The target is the anti-sigma F factor antagonist from Natranaerobiales.

Target sequence: MDINVQKKGENLIVHLSGELDHHTSNLFREKIDRELKKGIYDNLVLDLSNLSFMDSSGIGAVLGRYKKIKSQNGQVFACGMNEQVKKLAEMSGLTKVINYYQNLSELERKL

Starting nanobody, numbered sequentially along its chain: EVQLVESGGGLVQAGGSLRLSCVASGITISVHQMAWYRQPPGNERDWVATIIEEFKLYADSVKGRFTVSRDNAKNTLYLQMNSLEPEDTATYYCWDEDDDIWGQGTLVTVSS

This is the structural model for those sequences.
Amino acid sequence: MDINVQKKGENLIVHLSGELDHHTSNLFREKIDRELKKGIYDNLVLDLSNLSFMDSSGIGAVLGRYKKIKSQNGQVFACGMNEQVKKLAEMSGLTKVINYYQNLSELERKL
Amino acid sequence: EVQLVESGGGLVQAGGSLRLSCVASGITISVHQMAWYRQPPGNERDWVATIIEEFKLYADSVKGRFTVSRDNAKNTLYLQMNSLEPEDTATYYCWDEDDDIWGQGTLVTVSS
């Protein structure tokens, strides 16, 4: 799994590629938590357009980051879920607490 | 100081049940992201279950057989394990993700 993180104003944009599962969730947690310690962000933006697979461990890792950003009065946005990832996000309830868009361009218009 | 103490492990026949407990001190367990992991003999730790706020999440290998829960009055995390299989043999650990603190583990052995 590859993680590319960039700061854009008050937004932390995270580009994920590969798989977010029980083998890779620690890398995701550590990378994002390191960035969240550097400052306060209005939005955590997850670009999932190159993410091929997610499991329930991955959902837990995202929910944990949602809890952290929510405690700072921030929000979590996501885009680009494939059908497998979207179905898992809906079944787990993740879509009830994040704002989902089809792609990053559409998402950025809402910031 | 945050401490997590697991208990409830033991020897059980395949098809049996066990309930593991993780008693927490130094934190209020209801407001932390808590998880169960297991380490089979000679292998790395594998994720089993997570509880965060109202969400309960499970590894595919245990879904439908295991249930994570907590008792806020006792500050205790539980793992109810049903329909146990020999592949469930492992040392089980609870983890407080917010503080990155692990318990000492409790051994579960499932005999065929």

All structures and effects of swaps described here are computed predictions, not measurements.

## F55W

What happens when F55, in the binder's CDR2 loop, becomes tryptophan?

F55W leaves the modelled interaction about the same, so F55 stays. Phenylalanine rests against target L63 and G93. Tryptophan keeps L63, trades G93 for V97 and hydrogen-bonds to the target's S92 backbone, with no net benefit.

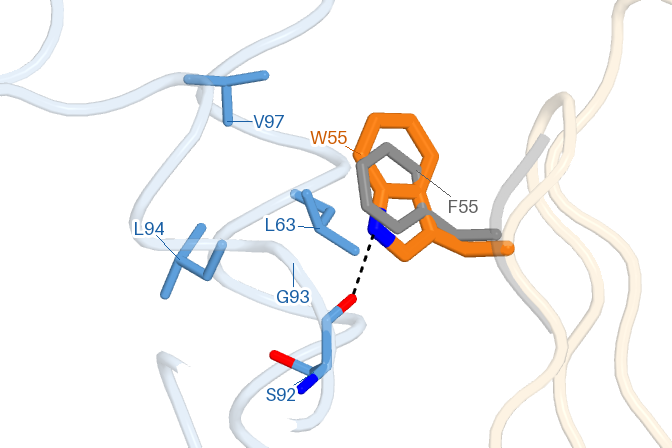
F55W near target L63, S92, G93 and V97, with the old side chain gray, the new one orange and target residues blue. Throughout, dashed lines are the polar contacts of just the one model drawn; the discussion ignores those that don't recur across predictions.

## E53L

How does leucine compare with glutamate at CDR2 position 53?

With E53L the modelled interaction gets stronger, making this the best design so far. A salt bridge to target K70 gives way to packing against Y66 and K67. Their aromatic ring and hydrocarbon stem probably suit a nonpolar partner.

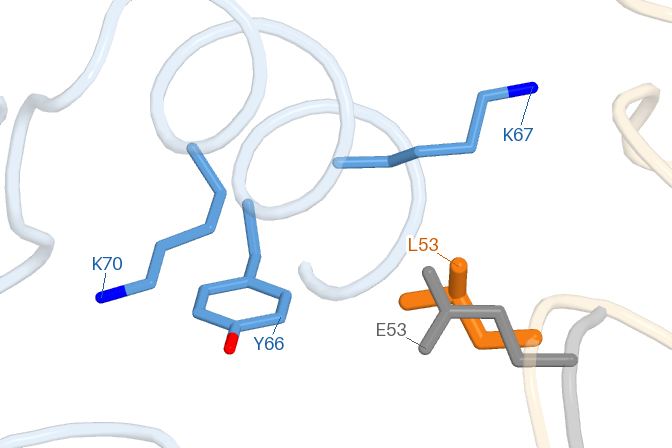
E53L beside target Y66, K67 and K70.

## L57I

Does it matter if CDR2's L57 becomes its isomer, isoleucine?

L57I weakens the modelled interaction and is dropped. Leucine lies against target I59, while isoleucine meets both I59 and S56. Despite the added contact, branching nearer the backbone may fit this helix less well.

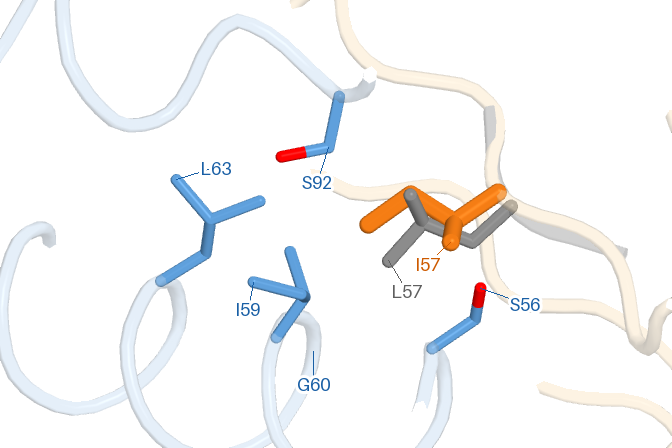
L57I with target S56, I59 and G60.

## Q33S

What follows from shortening Q33, in CDR1, to serine?

Q33S strengthens the modelled interaction and joins E53L in the best design so far. Glutamine hydrogen-bonds to the backbone of target G60, whereas serine only grazes K67. The contacts do not explain the gain, though a smaller residue may ease crowding.

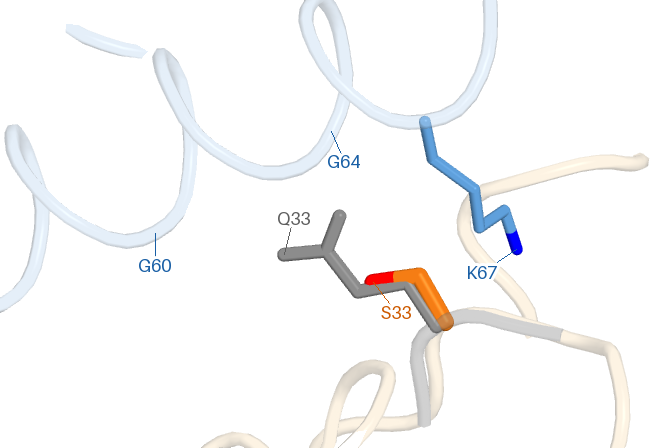
Q33S facing target G60, G64 and K67.

## L57T

How does small, polar threonine fare at binder position 57?

The modelled interaction gets much weaker with L57T, so leucine stays. Packing against target I59 dwindles to glancing contact with S56, I59 and G60. Threonine probably lacks the reach and nonpolar surface to cover this patch.

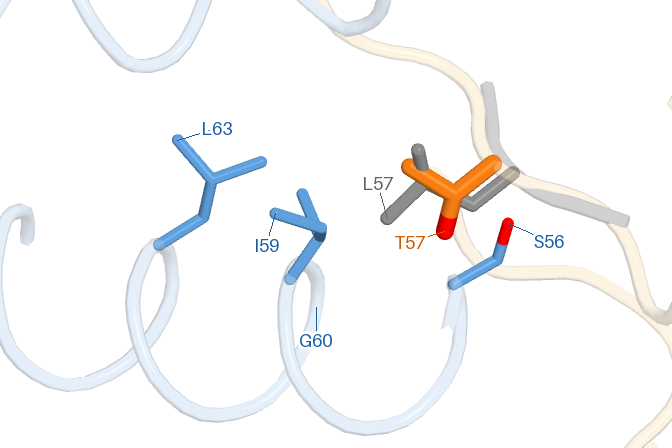
L57T near target S56, I59 and G60.

## V31L

What does enlarging CDR1's V31 to leucine do?

V31L makes little difference to the modelled interaction and is not kept. Both residues hydrogen-bond to target K67 through their backbone, a contact that need not depend on the side chain.

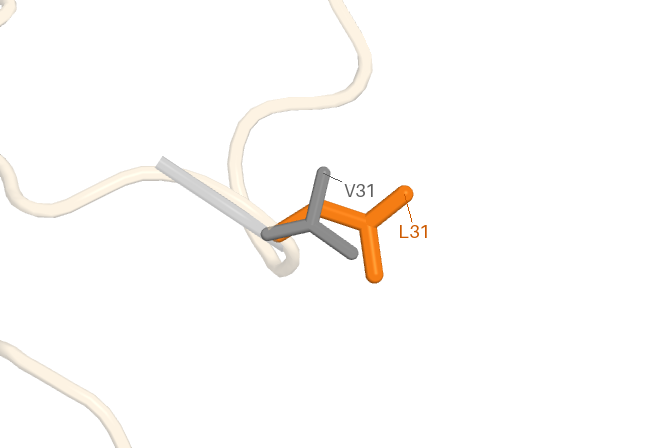
V31L, with no target residue close enough to be drawn.

## D98Q

What is the effect of neutral glutamine in place of CDR3's D98?

D98Q makes the modelled interaction much weaker, and aspartate is retained. The salt bridge with target K67 becomes a hydrogen bond, suggesting that a polar contact alone cannot replace the charge pairing.

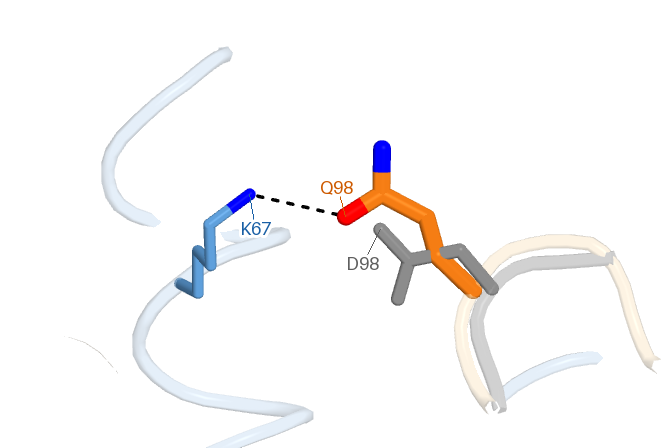
D98Q beside target K67.

## E97D

Does the length of the acidic side chain at CDR3 position 97 matter?

E97D gives a weaker modelled interaction and is set aside. Both acids form a salt bridge with target R65, but aspartate loses the packing against R29 and sits near the target's negatively charged D33. Lost packing and repulsion may both contribute.

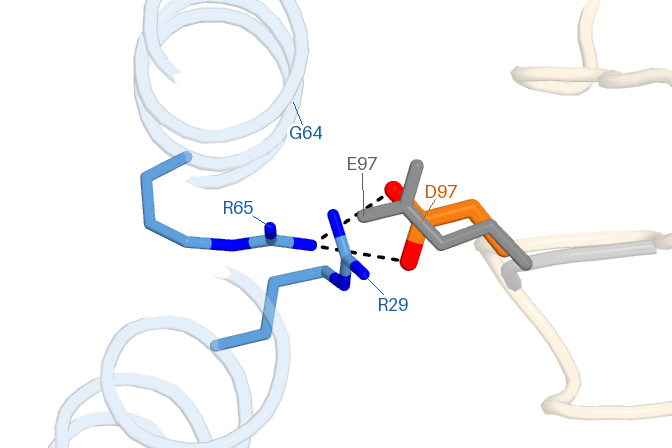
E97D with target R29, G64 and R65.

## E97Y

What if the binder's E97 becomes tyrosine?

The modelled interaction is far weaker with E97Y, which is discarded. Glutamate leans on target R29 and pairs with R65, a salt bridge that neutral tyrosine cannot make. The variant cannot be placed reliably on the target, so its contacts are unknown.

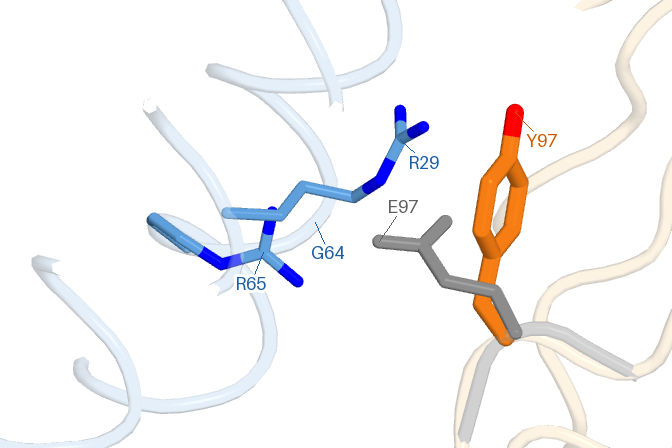
E97Y laid onto the earlier design's pose, near target R29, G64 and R65.

## E97W

How does tryptophan do at the same position?

E97W also weakens the modelled interaction greatly, leaving E97 in place. Its binding arrangement is too uncertain to interpret. Losing the negative charge and adding bulk beside target R29 and R65 are plausible causes.

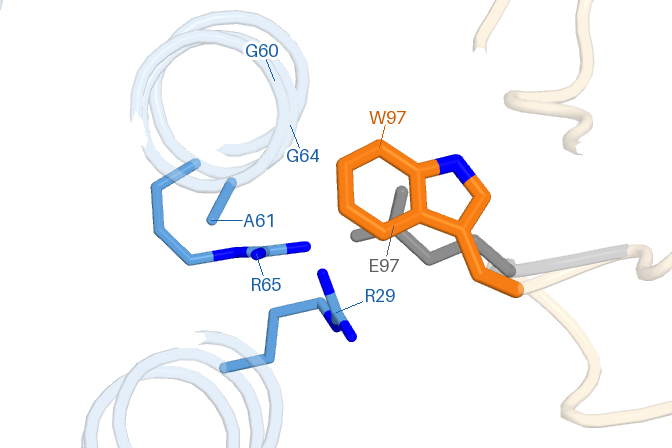
E97W laid onto the earlier design's pose, near target R29, A61 and R65.

## L53D

What happens when binder position 53 takes an aspartate?

Under L53D the modelled interaction gets weaker, so L53 remains. Aspartate keeps contact with target K67 and forms a salt bridge to it, but gives up Y66. Elsewhere, binder I52 gains contact with target G60, while binder D98 loses its salt bridge to K67. The two acids may compete for one lysine.

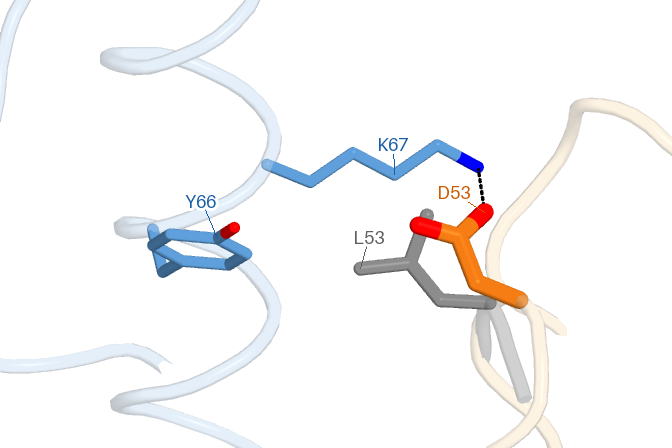
L53D beside target Y66 and K67.

## H32Y

Does swapping CDR1's H32 for tyrosine change anything?

H32Y weakens the modelled interaction and is not carried forward. Either ring only brushes target K67, so the contacts leave this result unexplained.

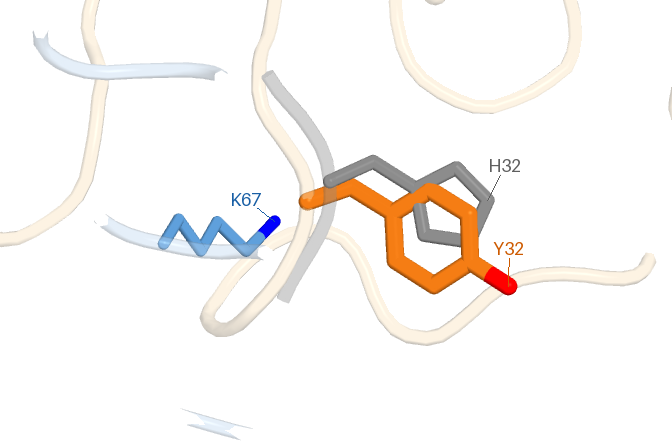
H32Y near target K67.

## V31D

How does a negative charge at binder position 31 play out?

The modelled interaction holds about steady with V31D, and valine stays. The backbone hydrogen bond to target K67 persists. As with leucine, the side chain seems to matter little.

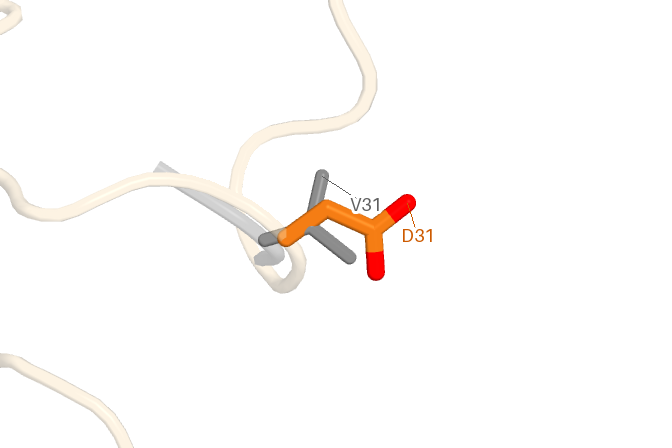
V31D, with no target residue near enough to show.

## L57Y

What comes of putting tyrosine at binder position 57?

L57Y yields a much weaker modelled interaction and is rejected. No dependable placement emerges for this variant. The ring may be too large for the space leucine occupies against target I59.

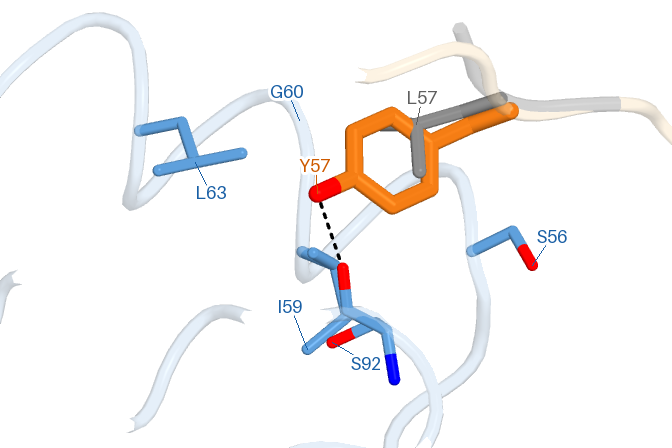
L57Y with target S56, I59, G60 and L63.

## L57V

How does the shorter, still nonpolar valine compare with the binder's L57?

With L57V the modelled interaction gets weaker, so leucine is kept. Valine only skims target S56, I59, G60 and S92. Binder Y58 gains a backbone hydrogen bond to target S56, apparently too little to offset the lost packing against I59.

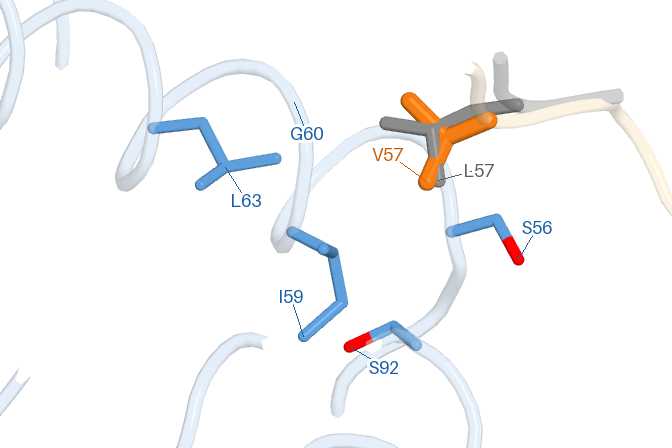
L57V near target S56, I59, G60 and S92.

## L57F

And what does phenylalanine do at that position?

L57F leaves the modelled interaction far weaker and is dropped. The ring meets target L63, S92 and G93 instead of I59, the binder shifts, and its framework residue W47 loses contact with target S57. Accommodating the ring seems to disturb the wider interface.

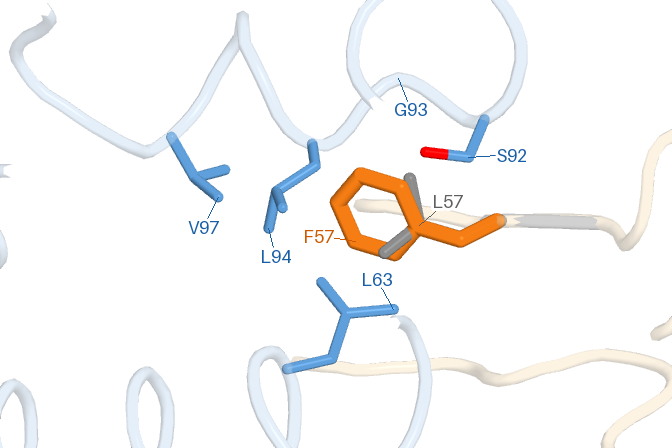
L57F, with the old binder laid onto the new pose, near target L63, S92 and G93.

## I52L

What results from turning CDR2's I52 into leucine?

The modelled interaction weakens with I52L, and isoleucine stays. Isoleucine touches both target L63 and K67, while leucine keeps only L63. The position of the branch probably determines whether both can be reached.

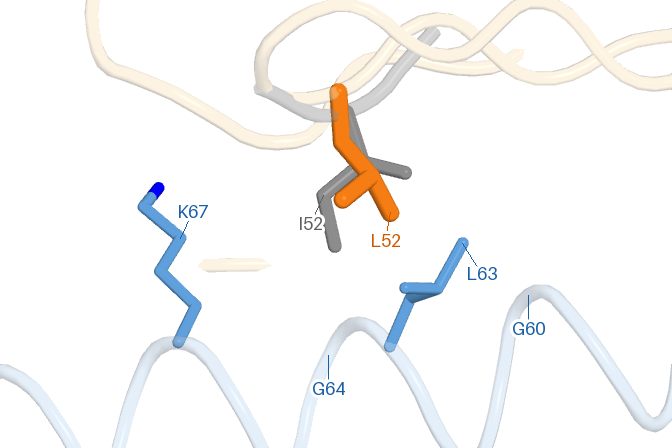
I52L beside target L63, G64 and K67.

## What this target wants

The best design overall carries E53L and Q33S. Its modelled interaction is much stronger than the starting nanobody's, and its interface is predicted with moderate confidence.

Final sequence: EVQLVESGGGLVQAGGSLRLSCVASGITISVHSMAWYRQPPGNERDWVATIILEFKLYADSVKGRFTVSRDNAKNTLYLQMNSLEPEDTATYYCWDEDDDIWGQGTLVTVSS

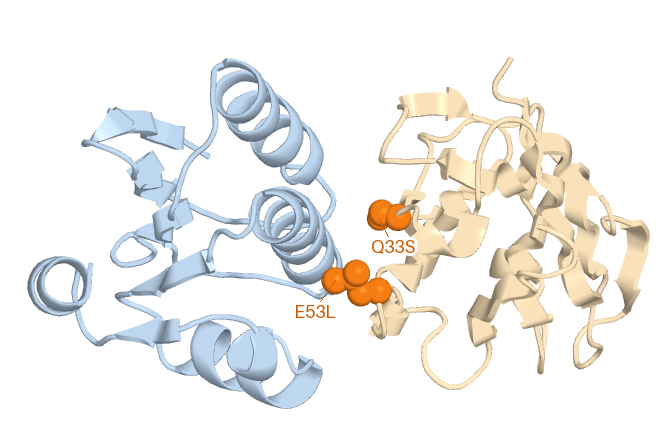
The final complex, with the target pale blue, the binder pale orange and the side chains changed by Q33S and E53L as orange spheres.

The predictions favor a nonpolar CDR2 shaped to the target's helical surface: I52 against target L63 and K67, L53 against Y66 and K67, and L57 against I59. At binder position 55, phenylalanine and tryptophan serve about equally beside target L63. Binder W47 meets target S56 and S57, and binder W95 meets R29, though neither is varied here.

In CDR3, they favor two acids: E97 reaching target R29 and R65, and D98 pairing with target K67. In CDR1, serine is preferred to glutamine at 33, while position 31 contributes through its backbone and tolerates both swaps tried.

The predictions argue most strongly against aromatic rings at binder positions 57 and 97, threonine at 57 and glutamine at 98. They also disfavor an acid at 53, tyrosine at 32, and even the conservative swaps I52L, L57I, L57V and E97D, which suggests that this target is sensitive to side-chain length and branching as well as charge.